Substitutions in a nanobody against an ArsR-family regulatory protein

The starting nanobody sits across the helices and a neighbouring strand of its target, an ArsR-family regulatory protein from Aliicoccus persicus. All structures and binding effects here are computed predictions, not measurements.

Target: MKKCLIINDIDVLKSVSNPFRLDLIRRLFIEPKTGQMLADEMQLPRSKIHYHLNILITHGIIKICYEKKIKNIIHKYYAPTAQSLAVDEQILNYAINKQRKRHEP

Starting nanobody: QVKLQESGGGLVQPGGSLRLSCASSVPVRYIVTPGWYRQAPGKQRELVAGIILVRNKNYADSVKGRFTISRDDAKNTVFLQMNSLTTEDTAVYYCNAVLLVDDDVDSYWGQGTQVTVSS

A model of the two together, with the target as the first chain:
Amino acid sequence: MKKCLIINDIDVLKSVSNPFRLDLIRRLFIEPKTGQMLADEMQLPRSKIHYHLNILITHGIIKICYEKKIKNIIHKYYAPTAQSLAVDEQILNYAINKQRKRHEP
Amino acid sequence: QVKLQESGGGLVQPGGSLRLSCASSVPVRYIVTPGWYRQAPGKQRELVAGIILVRNKNYADSVKGRFTISRDDAKNTVFLQMNSLTTEDTAVYYCNAVLLVDDDVDSYWGQGTQVTVSS
Repeated sequence: MKKCLIINDIDVLKSVSNPFRLDLIRRLFIEPKTGQMLADEMQLPRSKIHYHLNILITHGIIKICYEKKIKNIIHKYYAPTAQSLAVDEQILNYAINKQRKRHEP
Repeated sequence: QVKLQESGGGLVQPGGSLRLSCASSVPVRYIVTPGWYRQAPGKQRELVAGIILVRNKNYADSVKGRFTISRDDAKNTVFLQMNSLTTEDTAVYYCNAVLLVDDDVDSYWGQGTQVTVSS
């Protein structure tokens, strides 16, 4: 498993900064979870959860890590692709510094 | 209207401890990268500690092992625990938050809280 995945694309950063997707990411960093588990925890429809999960899979942030068959139903568990998630230094510094004039002492 | 308010500064003896708090008008779980900065008189503002997205904590070399940044989503607060303080830590401490607002990733600053380490 990769130590750290670095986000170096501003459009990906904006996508994962969406509050729902950011919440999903943080929950999955605790332990692998199914879409139904996430839907229950966040009190959202399962279809809305899977919409956001698919976006995160497309970005390579999460993956299906294993499947479990329980009473003839297959449950897919999602997990991060890396041990940590960070932002490229240049992109982060740009975001921090572009507001300097508004808040400069 | 993102607003950040620092508290917990004050006067402390060398070797002492302080815990800074940053209260946020937006849920802390929306903050992508919370951070603490400081500025001593006559010096440039410098990064003290930050949490970069997930599980990446970054500290200035001068505070490693002494300071700990944390976030508490339930209390809607970002903290900086400062231990083994020295006079070199005297500064105004500022909270910063990076988050998505109106489809743009921006940062926001608090007004600062004074920390003074003196015998």

Numbering runs sequentially along each chain, not by an antibody scheme. CDR1 lies against target S17, P19 and R26, while CDR2 meets target F29 and the S84–V87 strand. CDR3 reaches between target L13 and K14 on one side and the L92–Q99 helix on the other. Each mutant is compared with the baseline, the best design so far. Substituted positions are always the binder's.

1. I to L at position 31 changes a CDR1 residue whose backbone hydrogen-bonds to target R26. The substitution is predicted to yield a looser binder. That bond survives, and although binder V98 leaves target L92, the contacts offer no clear explanation.

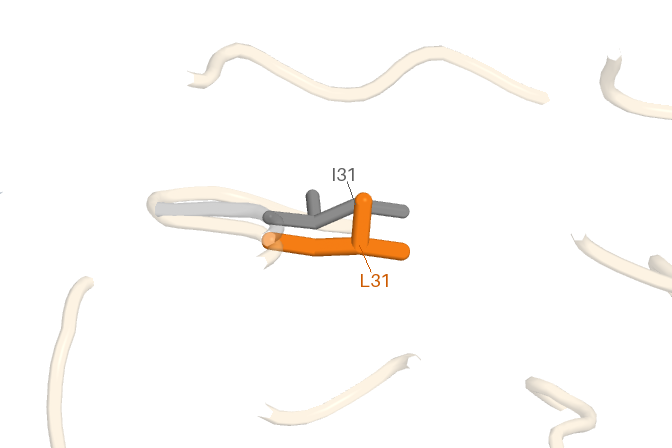
Position 31, I to L, has no target residue close enough to draw; close-ups show old side chains gray, new ones orange and target residues blue. Throughout, dashed lines are the polar contacts of just the one model drawn; a bond that most other predictions lack is treated as absent in the text.

2. D to E at position 104 lengthens a CDR3 residue salt-bridged to target K98. The complex shows essentially unchanged predicted binding. The glutamate bridges both target K14 and K98, but the extra pairing apparently adds little.

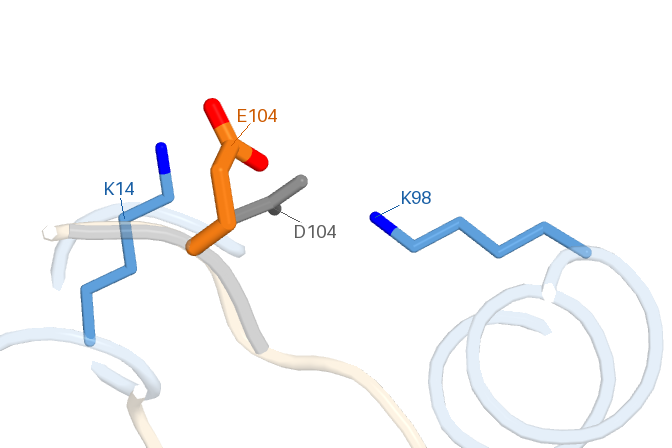
D to E at position 104, with target K14 and K98.

3. This mutant combines R to K at position 29, L to F at 53, R to I at 55 and D to I at 103. The backbones of R29 and D103 bond to target R26 and K14; in CDR2, L53 touches target L85–V87 and R55 holds target F29 and Q83. The computed verdict is strongly detrimental. No reliable pose emerges, so no single substitution can be blamed.

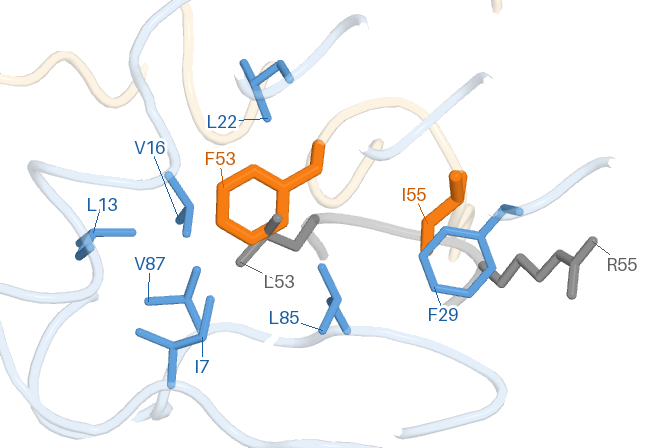
L to F at 53 and R to I at 55, with target L22, F29, L85 and V87.

4. R to K at position 29, now alone, keeps the charge of a CDR1 residue bonded through its backbone to target R26. It yields a predicted binder equivalent to the baseline. The lysine loses that bond and sits near the like charge of target R27, while binder L53 gains a bond to R26, perhaps compensating.

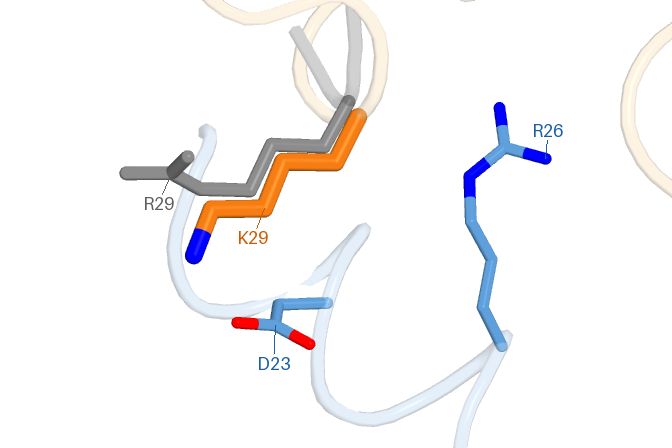
R to K at position 29, with target D23 and R26.

5. Next come R to Q at position 29, I to L at 31, L to M at 100 and D to T at 103. The CDR1 pair bond to target R26; in CDR3, L100 rests on target K14 and S17, and D103 bonds to K14. Predicted binding is impaired. M100 additionally reaches target N18, but T103 only grazes K14 and binder V105 leaves target L13. Leucine at 31, already unfavorable alone, may contribute.

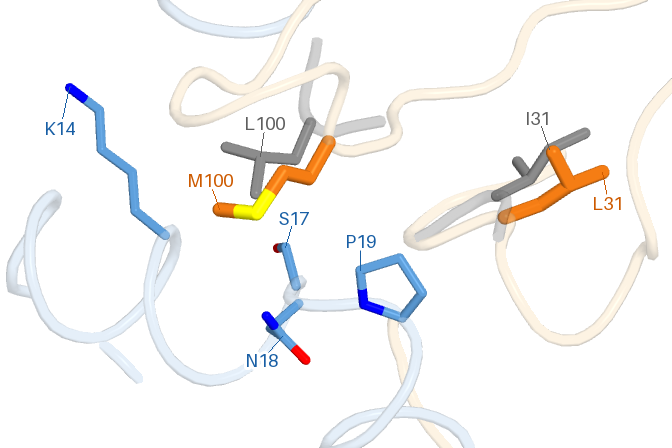
L to M at 100 and I to L at 31, with target K14, S17, N18 and P19.

6. This mutant carries T to I at position 33, I to F at 52, L to V at 100 and D to E at 106. T33 and I52 touch target L92, I52 also A86 and V87; L100 covers target K14 and S17, and D106 meets K98 and Q99. The computed effect is inconsequential. I33 picks up target V87, while F52, V100 and E106 each touch less, so gains and losses may cancel.

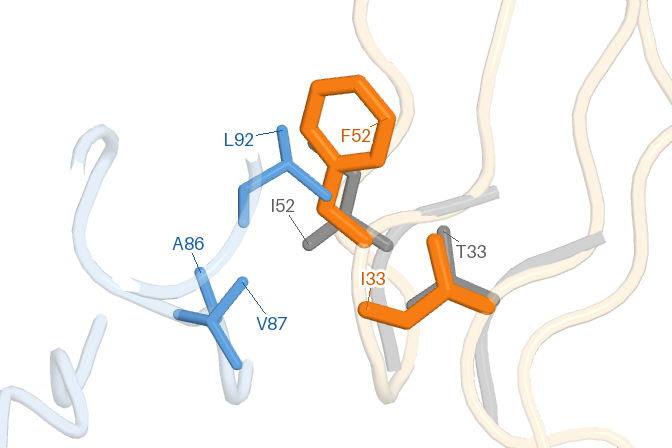
I to F at 52 and T to I at 33, with target A86, V87 and L92.

7. N to G at position 96 removes a side chain at the base of CDR3 that only brushes target I96. It gives a looser predicted binder. Binder D106 and S107 lose hydrogen bonds to target Q99 and A95, suggesting that the asparagine supports the loop.

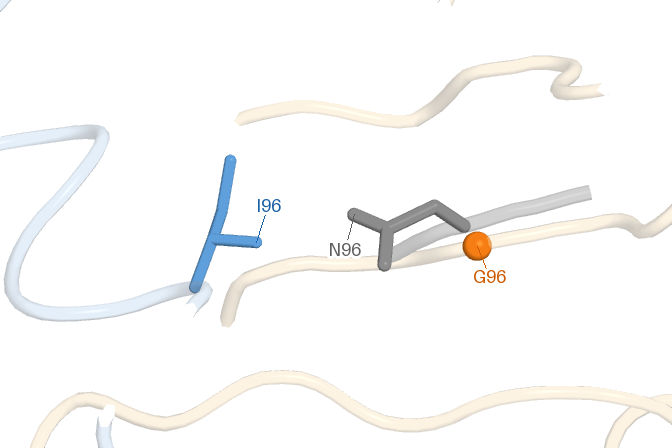
N to G at position 96, with target I96.

8. V to F at position 54 enlarges a CDR2 residue that touches target F29 and L85 and pairs backbone to backbone with L85. The modelled complex shows impaired binding. The ring reaches target L22, I25 and R26, but the pairing goes and binder I52 leaves target V87 and L92. The bulk probably levers CDR2 off the strand.

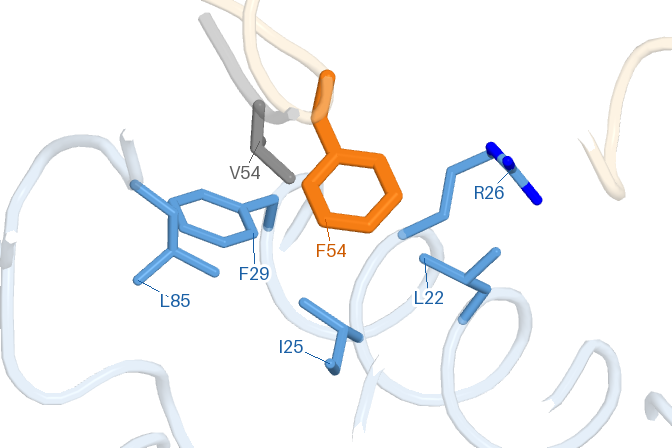
V to F at position 54, with target L22, I25, R26, F29 and L85.

9. CDR2 takes I to L at position 52, R to G at 55 and N to K at 58, and CDR3 takes D to Q at 106. I52 touches target A86, V87 and L92, R55 holds F29 and Q83, N58 has no lasting contact, and D106 meets K98 and Q99. The computed verdict is beneficial, and this becomes the baseline. L52 and G55 lack steady contacts, K58 grazes target E89, and Q106 keeps Q99. Binder L53 shifts onto target L22, and both it and V32 gain backbone bonds to target R26. Better loop seating may explain the gain, though no substitution is isolated.

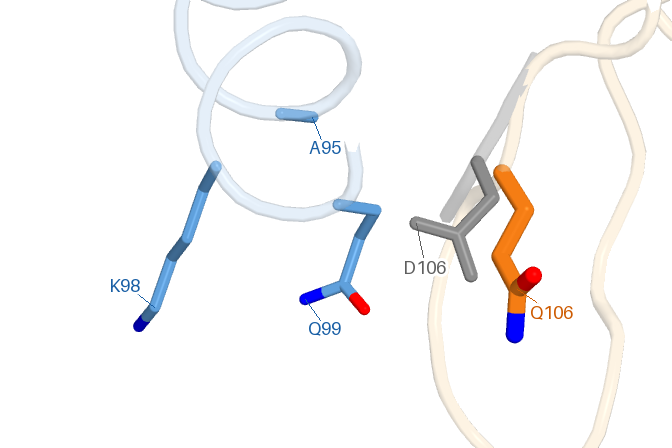
D to Q at position 106, with target A95, K98 and Q99.

10. This mutant has L to P at position 53, D to E at 104, V to A at 105 and S to I at 107. L53 engages target L22 and R26; in CDR3, D104 bridges target K14, V105 touches L13, K14 and A95, and S107 touches I96. The predicted binder is far looser, with no dependable pose. Proline could disrupt the CDR2 backbone and alanine strip away hydrophobic surface, but neither is tested alone.

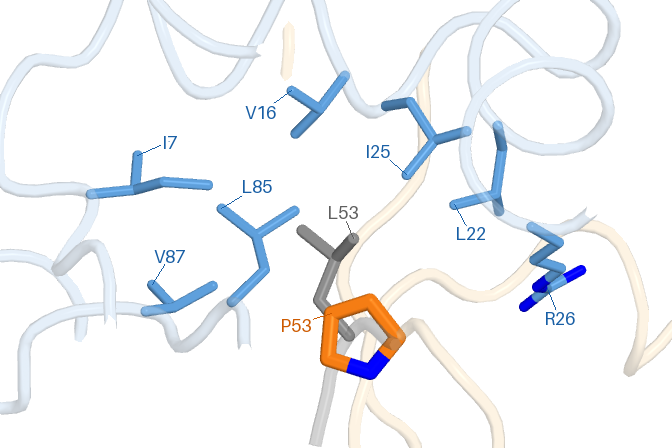
L to P at position 53, with target L22, R26, L85 and V87.

11. Here we have I to R at position 31, L to F at 53, L to E at 100 and V to D at 105. The first two bond to target R26; the CDR3 pair flank target K14. Predicted binding is severely impaired, and the pose is undetermined. Placing three charges where aliphatic residues sat is a plausible cause, as is crowding by the ring.

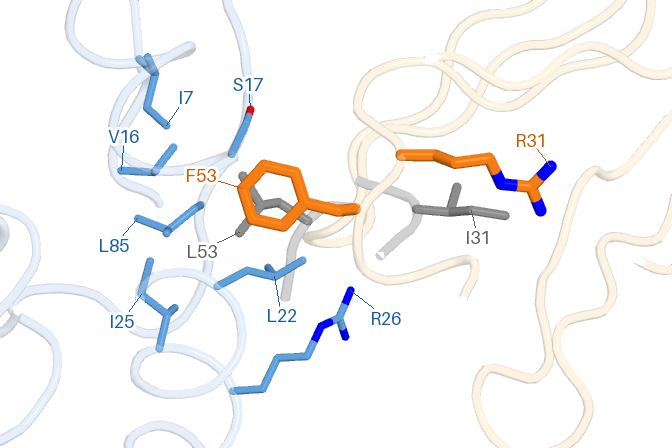
L to F at 53 and I to R at 31, with target S17, L22, R26 and L85.

12. L to I at position 100 moves the branch point of the CDR3 side chain lying on target K14 and S17. The computed verdict is strongly detrimental. Both contacts persist, but the pose shifts and binder V32 loses target S17 and R26. Isoleucine's shape may disturb neighbouring CDR1, though branching alone is an incomplete explanation, since valine was tolerated in mutant 6.

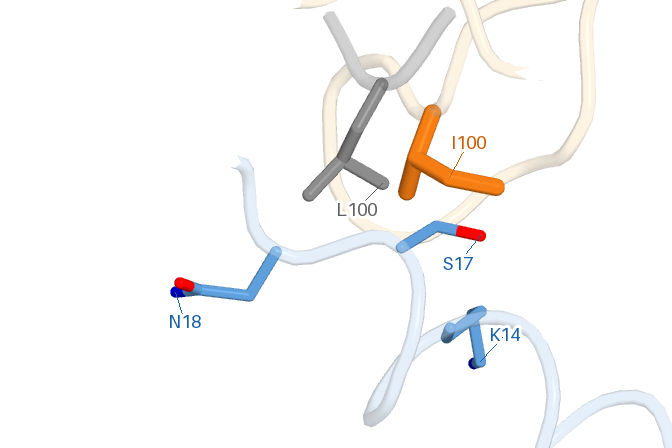
L to I at position 100, with target K14, S17 and N18.

13. L to I at position 53 accompanies V to I at 105. L53 engages target L22 and R26, and V105 touches L13, K14 and A95. Together they yield a tighter predicted binder, the new baseline. I53 adds target L85, and I105 trades A95 for a backbone bond to K98. Binder Y37 reaches target I96, and K58 bridges target E89. Both hydrophobic patches may be better filled, but the credit cannot be divided.

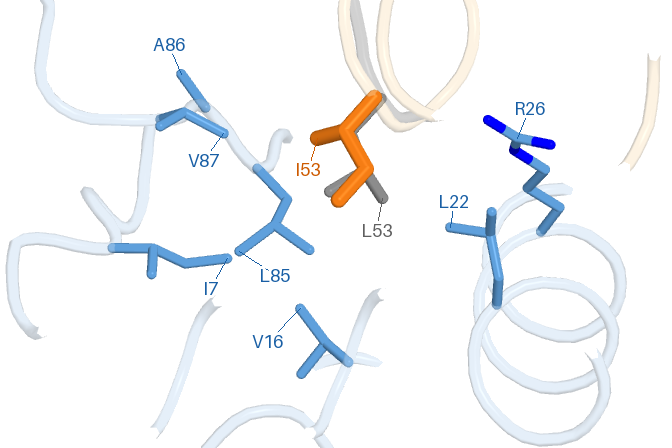
L to I at position 53, with target L22, R26, L85 and V87.

14. This mutant combines Y to T at position 30, I to L at 53, K to H at 58 and V to F at 98. Y30 covers target P19, I53 touches L22 and L85, K58 bridges E89, and V98 touches L92 and I96. Modelled binding is greatly impaired. L53 and F98 gain contacts, but T30 makes only glancing ones, H58 loses the bridge, and binder V32 loses target R26. Those losses presumably dominate.

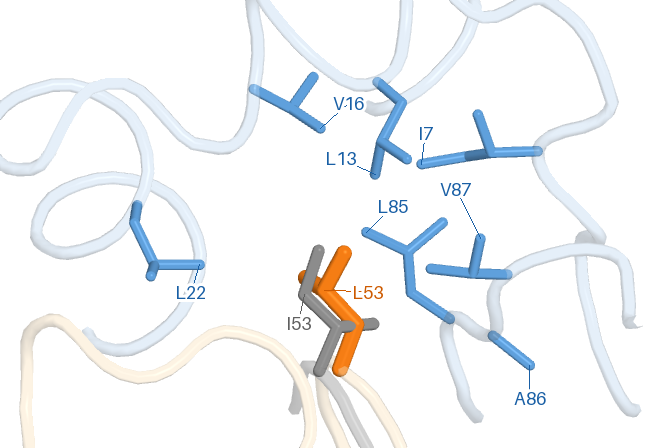
I to L at position 53, with target L22, L85, A86 and V87.

15. N to G at position 56 removes a CDR2 side chain hydrogen-bonded to target S84. The computed effect is beneficial, and the substitution is kept. Glycine makes no steady contact, but binder I53 pairs with the backbone of target L85, L52 reaches target A86, and framework R45 bonds to target N97. A more flexible turn probably lets CDR2 settle against the strand.

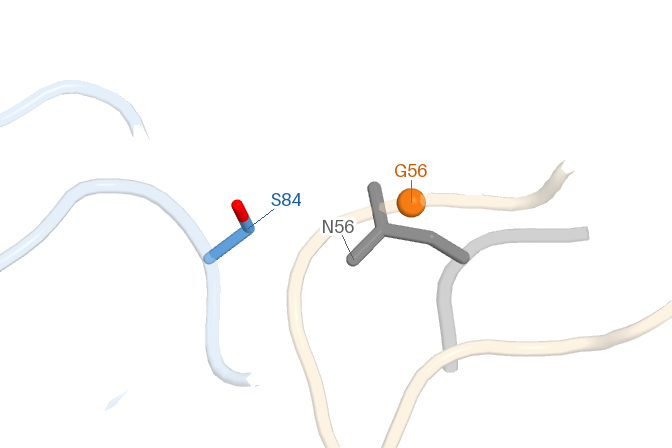
N to G at position 56, with target S84.

16. Next are R to P at position 29, I to A at 31, L to F at 52 and N to I at 96. R29 and I31 bond to target R26, L52 touches A86, and N96 brushes I96. The result is a much looser predicted binder. F52 keeps target A86 and I96 packs against target I96, but binder positions 29, 31 and 32 all lose their bonds to R26, the likeliest cause.

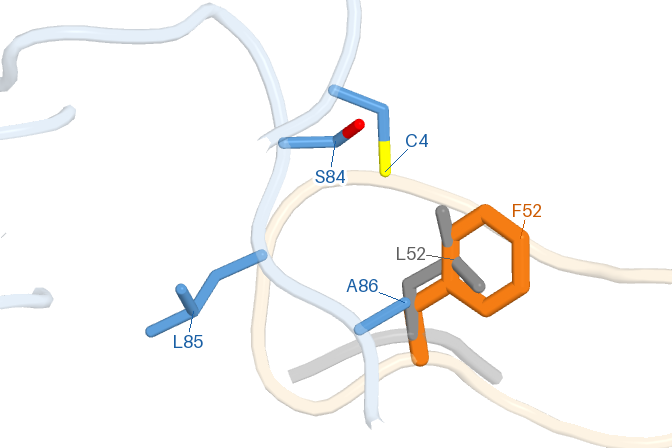
L to F at position 52, with target C4, S84, L85 and A86.

17. R to M at position 29 removes the charge from a CDR1 residue bonded to target R26. Predicted binding is about unchanged, so the baseline stays. Methionine keeps the backbone bond and touches target D23, suggesting that charge matters little here.

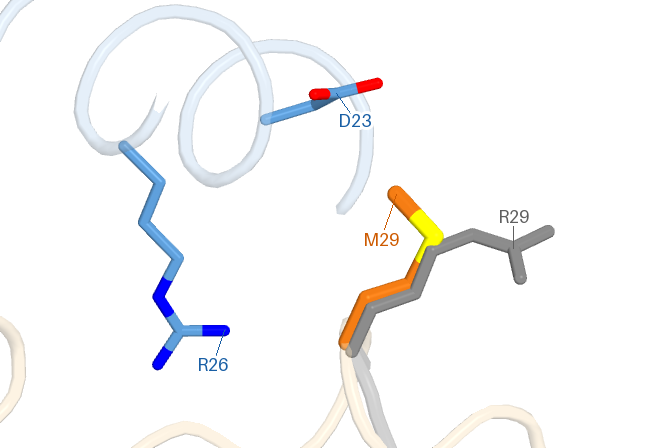
R to M at position 29, with target D23 and R26.

The best design is mutant 15, which carries L52, I53, G55, G56, K58, I105 and Q106. It has a confidently modelled interface and is predicted to bind far better than the start.

Final nanobody: QVKLQESGGGLVQPGGSLRLSCASSVPVRYIVTPGWYRQAPGKQRELVAGILIVGGKKYADSVKGRFTISRDDAKNTVFLQMNSLTTEDTAVYYCNAVLLVDDDIQSYWGQGTQVTVSS

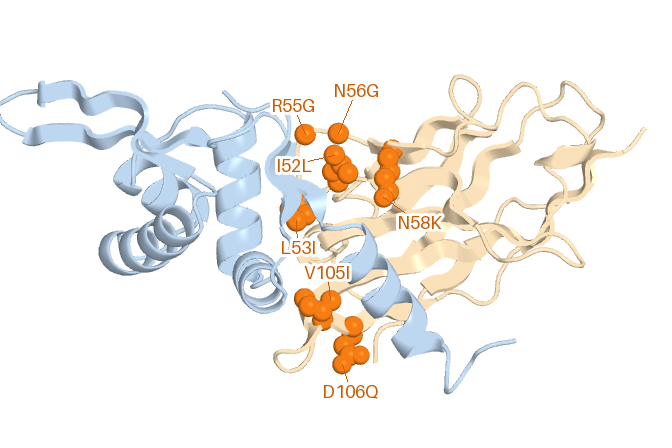
The final complex, with the target pale blue, the binder pale orange and side chains that differ from the start as orange spheres.

The predictions favor a binder that offers target R26 backbone hydrogen bonds from positions 29, 31, 32 and 53, and pairs with target L85 through 53 and 54. They favor moderate aliphatic side chains: isoleucine at 31 and 53, valine at 54, leucine at 100 against target K14 and S17, and isoleucine at 105 against target I10, L13 and K14. Glycine suits 56, while Y30 covers target P19 and framework Y37 and W109 cover target I96. Positions 29 and 104 tolerate the single substitutions tried.

The substitutions to avoid are leucine at 31, phenylalanine at 54, glycine at 96 and isoleucine at 100. Proline or phenylalanine at 53 and charges at 31, 100 or 105 are suspect, though tested only in combinations. Overall, the models seem to reward well-seated loops more than extra side-chain contacts.